# A helical minibinder against a Marinovum algicola nuclease

The target was a nuclease from Marinovum algicola, or possibly one domain of it.

Target sequence: MNARKTILMTALTLCAGLPVAAAETLRGEIWAYVHPDDGYAEALDSVRVADQRVRLANIDNVQMSDRDARRALRAIDNSIGGKPAVCRITHIDGKGRLNGTCKIGQWDVGDILVKAGYAFHR

The site lay mostly on helices. At one end were the target's R67, D68, R70, R71 and R74. The middle included A75, N78, S79, I80, I112, A116 and Y118, and the other end held Q106, W107 and K115. The binder had 74 residues and met this surface with two helices.

Starting binder: SSEDEEFEKRMQRMMQQLQEMFEEFMKSMEESGGPEGKLTPSQQSMLEEFLLMFDIFLEQLKEYLREKEEEKKS

Predicted starting complex, target first:
Amino acid sequence: MNARKTILMTALTLCAGLPVAAAETLRGEIWAYVHPDDGYAEALDSVRVADQRVRLANIDNVQMSDRDARRALRAIDNSIGGKPAVCRITHIDGKGRLNGTCKIGQWDVGDILVKAGYAFHR
Amino acid sequence: SSEDEEFEKRMQRMMQQLQEMFEEFMKSMEESGGPEGKLTPSQQSMLEEFLLMFDIFLEQLKEYLREKEEEKKS
């Protein structure tokens, strides 16, 4: 089978009008998200898995100084960084960012951040 | 300074979370232990989560202390 037939069969399924729950799953080592263009506090709602930013959809940021946020990001990297994680992507927001939830084993990373005092549950 | 005060409040809240997690684990141990003194899968999960959170607490404290030591040298 060639790629055109595979694409066409997928498109026909969608055109049949059946609700298709498309879930994208990212697997890889989890790291704190750090980017030169983002402030440290803004970065706390996100992680990096499979070399992509995942904004954690189940949390919101707390107010904290850049220094506190830098400590938090380093603590995350030094504690959970490099562990295998699985992220389920739920949507792409208006800024083009992947949004979803991530787990290390059975633990939700958003829950970990809330318990650490870095975030609130949404 | 106010930044030190905010850090201390955050660490105190995190300590409260750690205490609550440990108390929940101890309550589980009091209500039912696993066979032959082993932890149940649920108790093992509680302990692993506690240790992860405690590690995050320690890493944040270590970074704060490093920053304070560097401020003294400058």

All structures and outcomes here came from a predictive model, not from measurement, and real binding may differ. Each step altered the baseline, meaning the best design so far, and was compared with it. Changes always refer to binder residues.

## Polar contacts along both helices

Step 1, R10K, was predicted to diminish binding. On the first helix, the binder's R10 had formed a salt bridge with target D68, hydrogen-bonded to the backbone of G117, and rested against M64 and Y118. Lysine keeps the charge but lacks arginine's flat, branched tip. The variant could not be placed confidently on the target, so the cause remained uncertain.

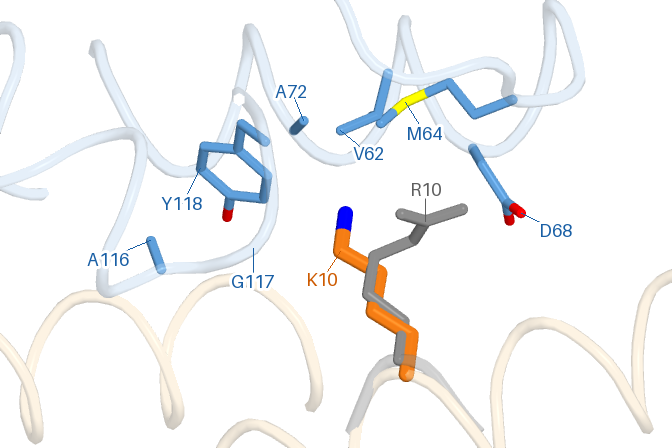
R10K near target M64, D68, G117 and Y118, with the old side chain gray, the new one orange and target residues blue. These views use one predicted model apiece and draw its polar contacts as dashes; the discussion ignores those that don't recur across predictions.

Step 2 combined E59D and E67I, and ranked far lower, with no reliable bound structure. On the second helix, E59 had touched target A75 and hydrogen-bonded to N78, while E67 had lain against target R67 and R71, forming a salt bridge with the latter. Removing an acid beside these arginines was a plausible cause, but the two changes could not be separated.

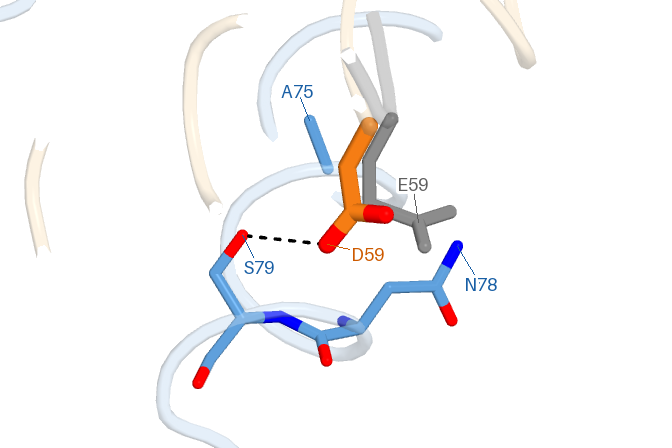
E59D beside target A75, N78 and S79.

In step 3, S45N left the ranking about the same. Serine had hydrogen-bonded to target Q106, and asparagine did likewise. Either small polar side chain apparently served, and the baseline kept serine.

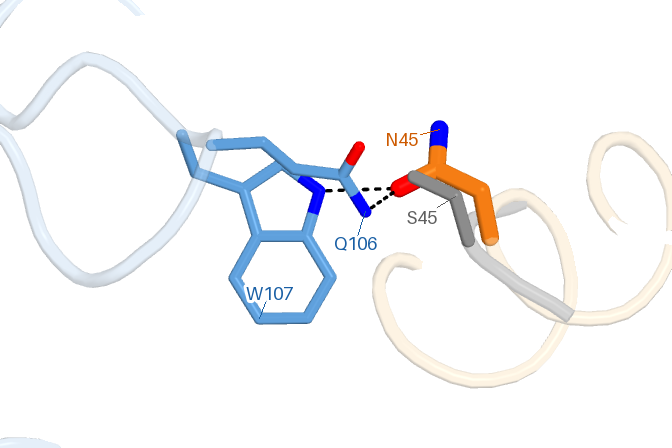
S45N with target Q106 and W107.

E63D, in step 4, ranked lower. Like the glutamate, the aspartate lay against target R71 and R74 and formed a salt bridge with R74. Elsewhere, the binder's D55 lost contact with target S79. The shorter side chain may have needed a small shift of the helix to reach its partner, though the contacts did not establish this.

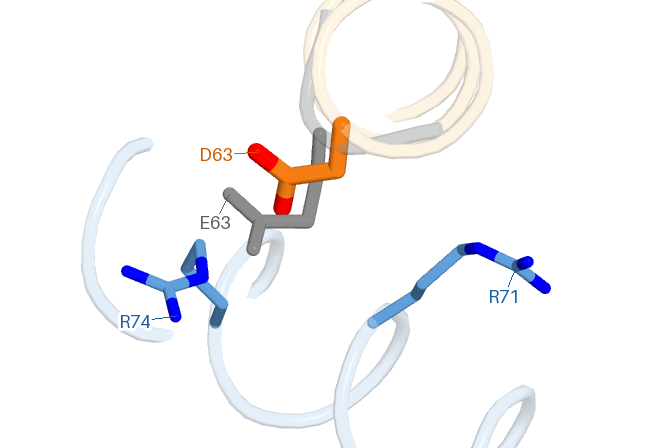
E63D with target R71 and R74.

Step 5 tried R10N, with little effect on predicted binding, and it was not kept. Asparagine gave up the salt bridge to target D68 and only grazed A116 and G117. Meanwhile, the binder's R13 gained a hydrogen bond to the backbone of target K115, E59 reached S79, and E3 came near the like-charged D68. The new contacts may have offset the losses. Arginine was thus replaceable, although why asparagine fared better than lysine was unclear.

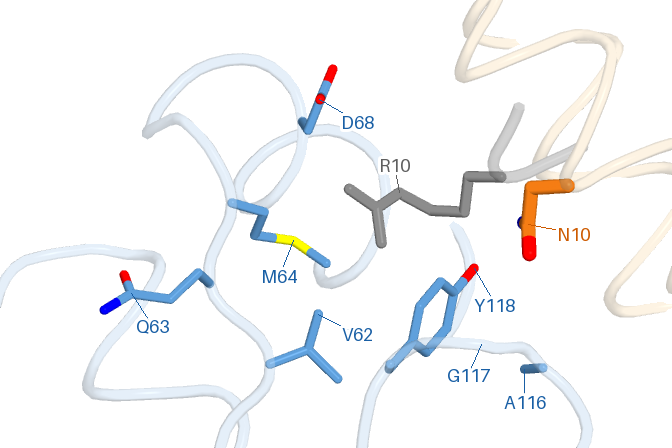
R10N near target D68, A116, G117 and Y118.

## The arginine patch and the middle of the site

Step 6 paired E63D with E71P and was predicted to diminish binding. D63 kept the salt bridge to target R74 but no longer touched R71. The binder's E71 had paired with target R67, whereas proline, which tends to break helices, made no lasting contact. Since E63D had already ranked lower alone, proline's share was unknown.

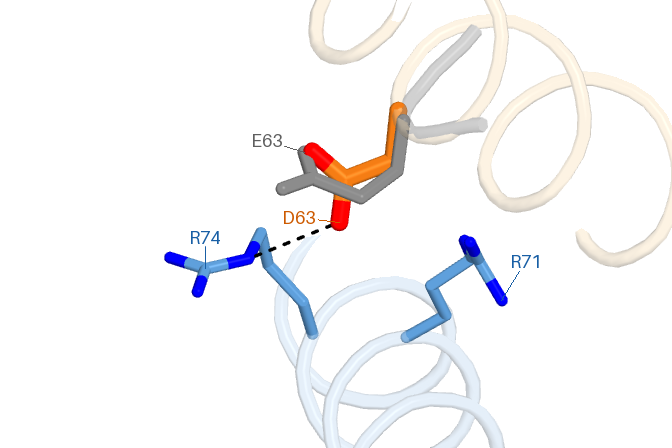
E63D facing target R71 and R74.

Together, E3W and E59I ranked far lower in step 7. Hydrophobic side chains replaced both E3's salt bridge to target R67 and E59's hydrogen bond to N78, and the model found no convincing way to seat the binder. Either change, or both, could have been responsible.

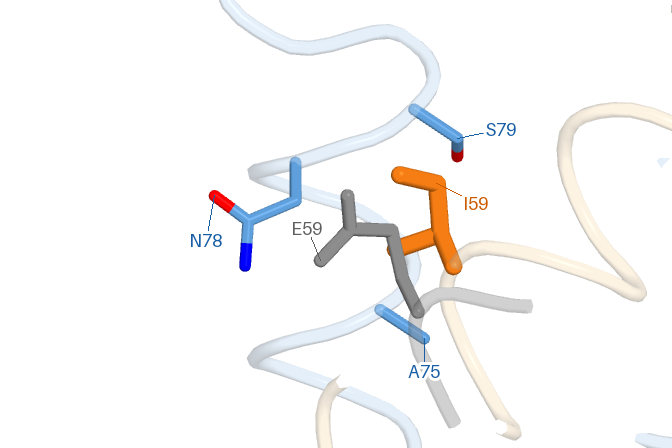
E59I beside target A75, N78 and S79.

Step 8, L52W, ranked lower. The leucine had nestled against target I80 and I112, a good match of aliphatic surfaces. A rigid indole ring may have been too bulky there, but without a dependable model of the complex this stayed an inference.

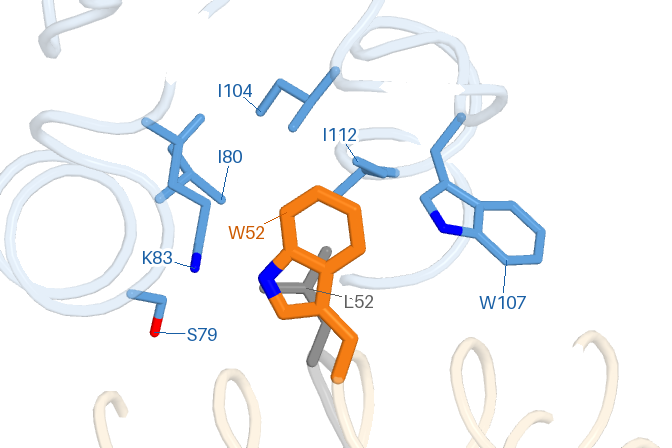
L52W among target I80, W107 and I112.

E59L and E63K, combined in step 9, were predicted to diminish binding sharply, and the binder's placement became uncertain. Leucine could not supply E59's hydrogen bond to target N78, and lysine put a positive charge where E63 had paired with R74. Repulsion was a reasonable suspect, though neither change was tested alone.

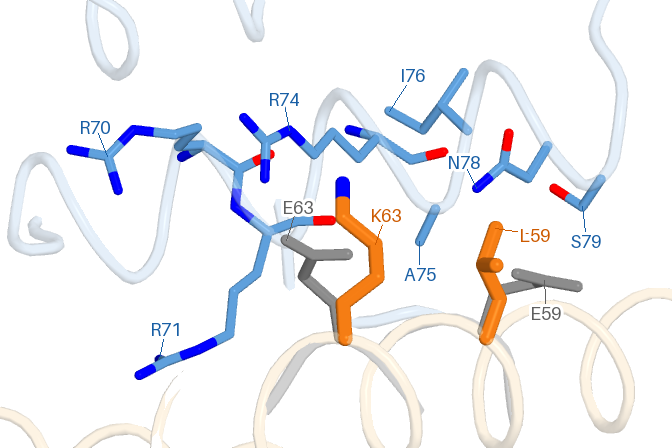
E59L and E63K, laid onto the earlier design's pose, near target R71, R74, A75 and N78.

In step 10, E67R with E71L ranked far lower. The binder's E67 and E71 had formed salt bridges with target R71 and R67, respectively. One acid became a base and the other a hydrocarbon, leaving the arginine patch with less countercharge. No trustworthy binding arrangement emerged.

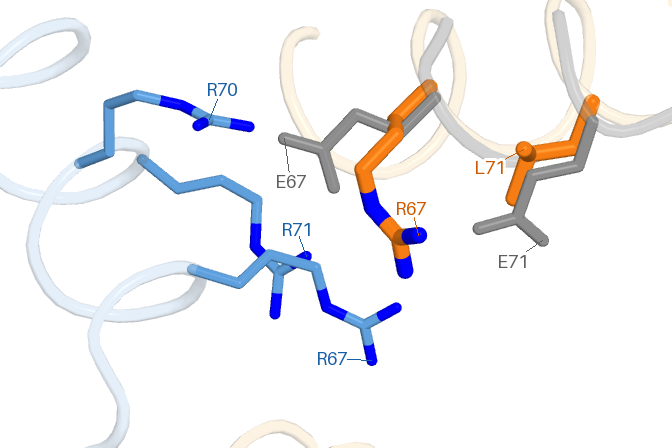
E67R and E71L near target R67, R70 and R71.

Step 11 made E67R alone, and it too ranked far lower, again without a reliable complex. This charge reversal was therefore enough for a large predicted loss. Most likely, trading the salt bridge with target R71 for repulsion from the surrounding arginines disfavored the interface.

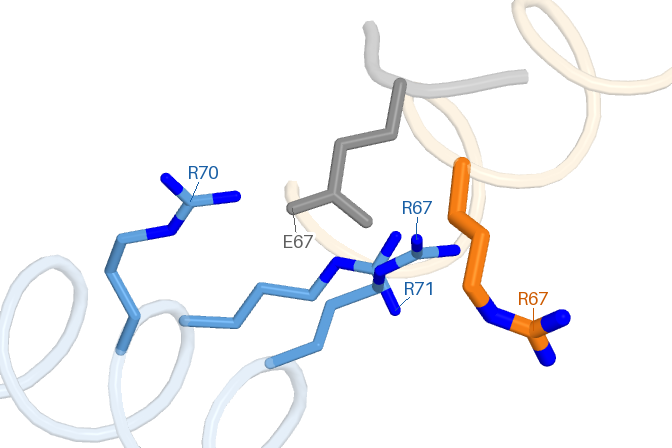
E67R facing target R67, R70 and R71.

With E59S in step 12, the ranking barely moved, and the baseline stood. Serine still touched target A75 but lost N78, while the binder's D55 gained a hydrogen bond to S79. Glutamate's bond to N78 was evidently dispensable. This suggested that the earlier losses involving position 59 came from the accompanying changes, or from the particular replacements tried.

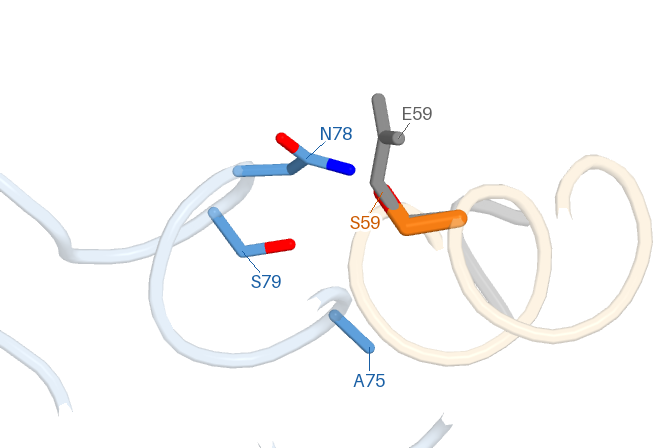
E59S beside target A75, N78 and S79.

## Around W107 and along the flanks

Step 13, E49F, was predicted to boost binding and became the baseline. Glutamate had touched target W107 and formed a salt bridge with K115. Phenylalanine gave up that bridge and packed against W107, I112 and K115, whose long hydrocarbon stem can support a ring. The binder's L52 also reached W107 and R10 settled against G117, while D55 left S79. Burying more nonpolar surface was probably worth more than the ion pair.

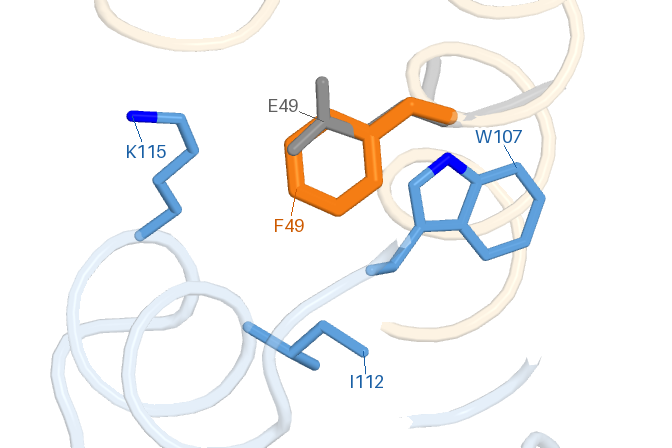
E49F with target W107, I112 and K115.

S42E and E67D ranked higher in step 14, and both were carried forward. Position 42 made no persistent target contact before or after. In the baseline, E67 had formed salt bridges with target R67 and R71; aspartate kept the one to R71 and packed against that residue. The binder's E3 gained a hydrogen bond to target S65, and F7 lost contact with R71. These shifts did not clearly explain the gain or assign it to either change.

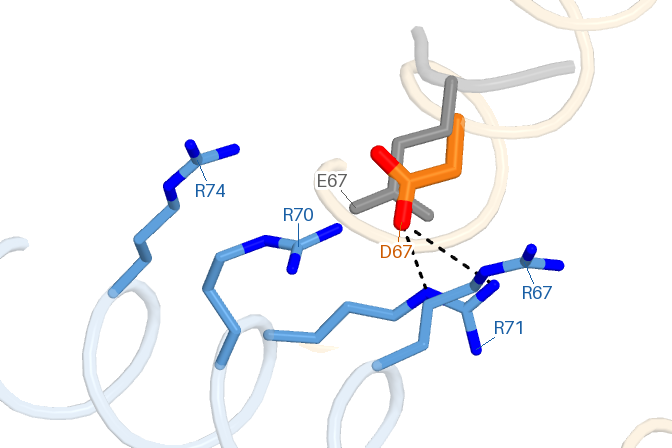
E67D near target R67, R70, R71 and R74.

Step 15 introduced L52N and D67Q, which ranked far lower and gave no credible bound model. Asparagine put a polar amide where leucine had packed against target I80, W107 and I112. Glutamine removed the charge that had paired with R71. Both were plausible liabilities, but their effects could not be told apart.

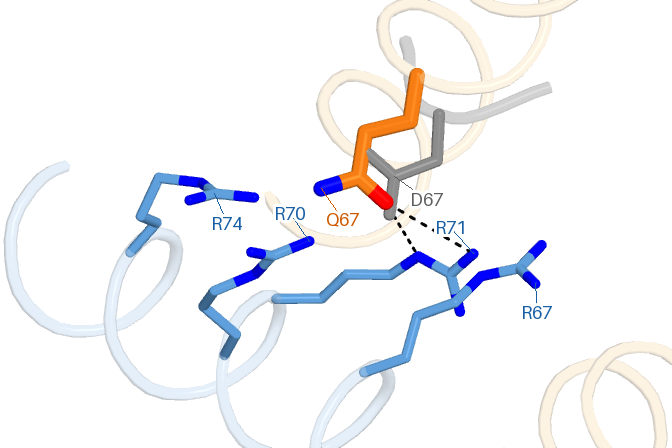
D67Q near target R67, R70, R71 and R74.

In step 16, Q17T with S45N was predicted to boost binding, and the pair entered the baseline. Threonine maintained glutamine's contact with target K115, which the binder's M21 now touched too. Where S45 had hydrogen-bonded to target Q106, N45 instead bonded to W107 and lay against it. S45N had been neutral in step 3, so the gain may have depended on T17 or on changes adopted since then, such as the nearby F49.

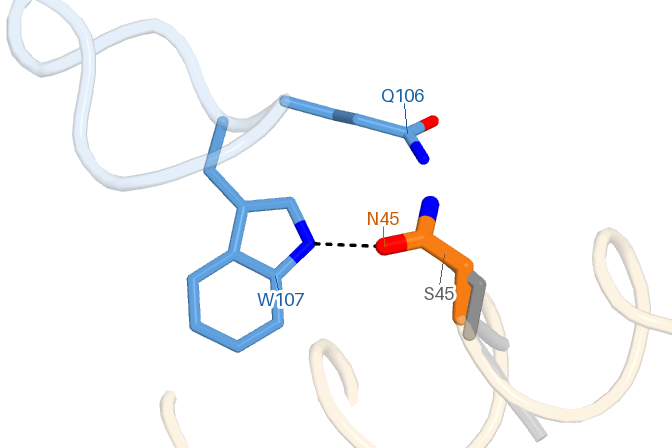
S45N beside target Q106 and W107.

E3D made no appreciable difference to the ranking in step 17 and was not adopted. Aspartate retained the hydrogen bond to target S65 and the salt bridge to R67, and added a bridge to R71. It also lost packing against S65 and approached the negative D68, so the gains and costs may have cancelled.

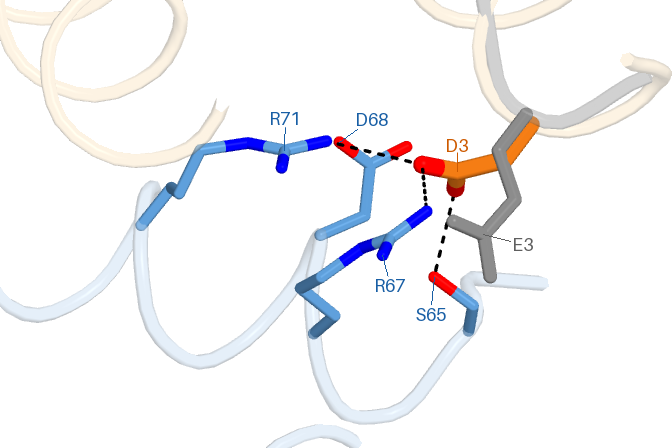
E3D with target S65, R67, D68 and R71.

Step 18 joined L52A to I56Q, and predicted binding was greatly diminished, with no well-defined complex. Alanine was likely too short to replace leucine against target I80, W107 and I112. I56 had only brushed S79, I80, I112, A116 and Y118, but glutamine brought a polar group into this largely nonpolar area. Neither change could be blamed individually.

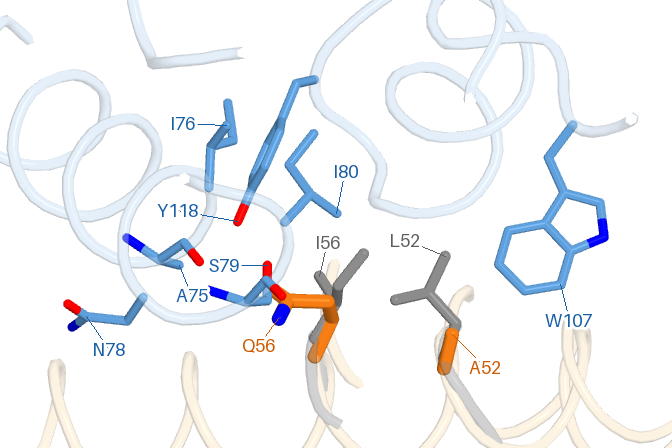
L52A and I56Q, laid onto the earlier design's pose, near target S79, I80, W107 and Y118.

## The whole interface

The best design came from step 16 and carried Q17T, S42E, S45N, E49F and E67D. It ranked far higher than the start, and its interface was predicted with confidence.

Final binder: SSEDEEFEKRMQRMMQTLQEMFEEFMKSMEESGGPEGKLTPEQQNMLEFFLLMFDIFLEQLKEYLRDKEEEKKS

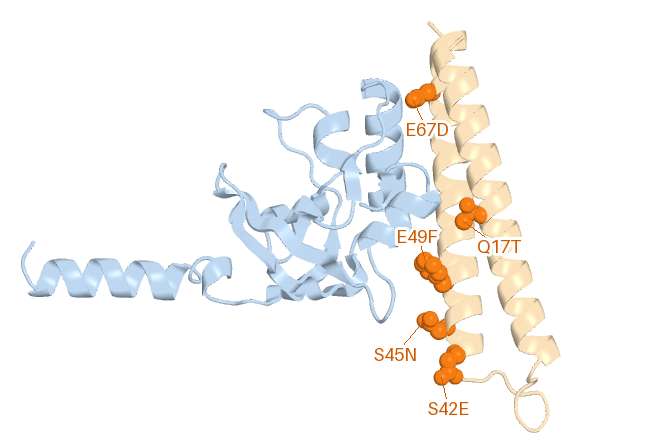
The final complex, with the target pale blue, the binder pale orange and side chains that differ from the start shown as orange spheres.

The predictions favored a nonpolar cluster over target I80, W107, I112 and the stem of K115. Phenylalanine at binder position 49 was the only gain traced to a single change. Leucine suited position 52, where every variant with a larger, smaller or polar residue ranked lower, although only tryptophan was tested alone. M53 completed the cluster, with N45 against target W107, T17 and M21 against K115, and M14 against A116. The binder's Q60 hydrogen-bonded to target Y118 and the backbone of A116, but was never varied.

At the arginine patch, the predictions favored acids. Glutamate was preferred to aspartate at binder position 63, opposite target R74. Either acid served at 67, opposite R71, and at 3, opposite R67, which the binder's E71 also engaged. Position 59 tolerated serine, and position 10 accepted asparagine but fared worse with lysine.

Above all, the predictions argued against a positive charge at binder position 67. They also counselled against bulk at 52 and, less directly, against stripping acids from the arginine-facing surface or making the nonpolar cluster smaller or more polar.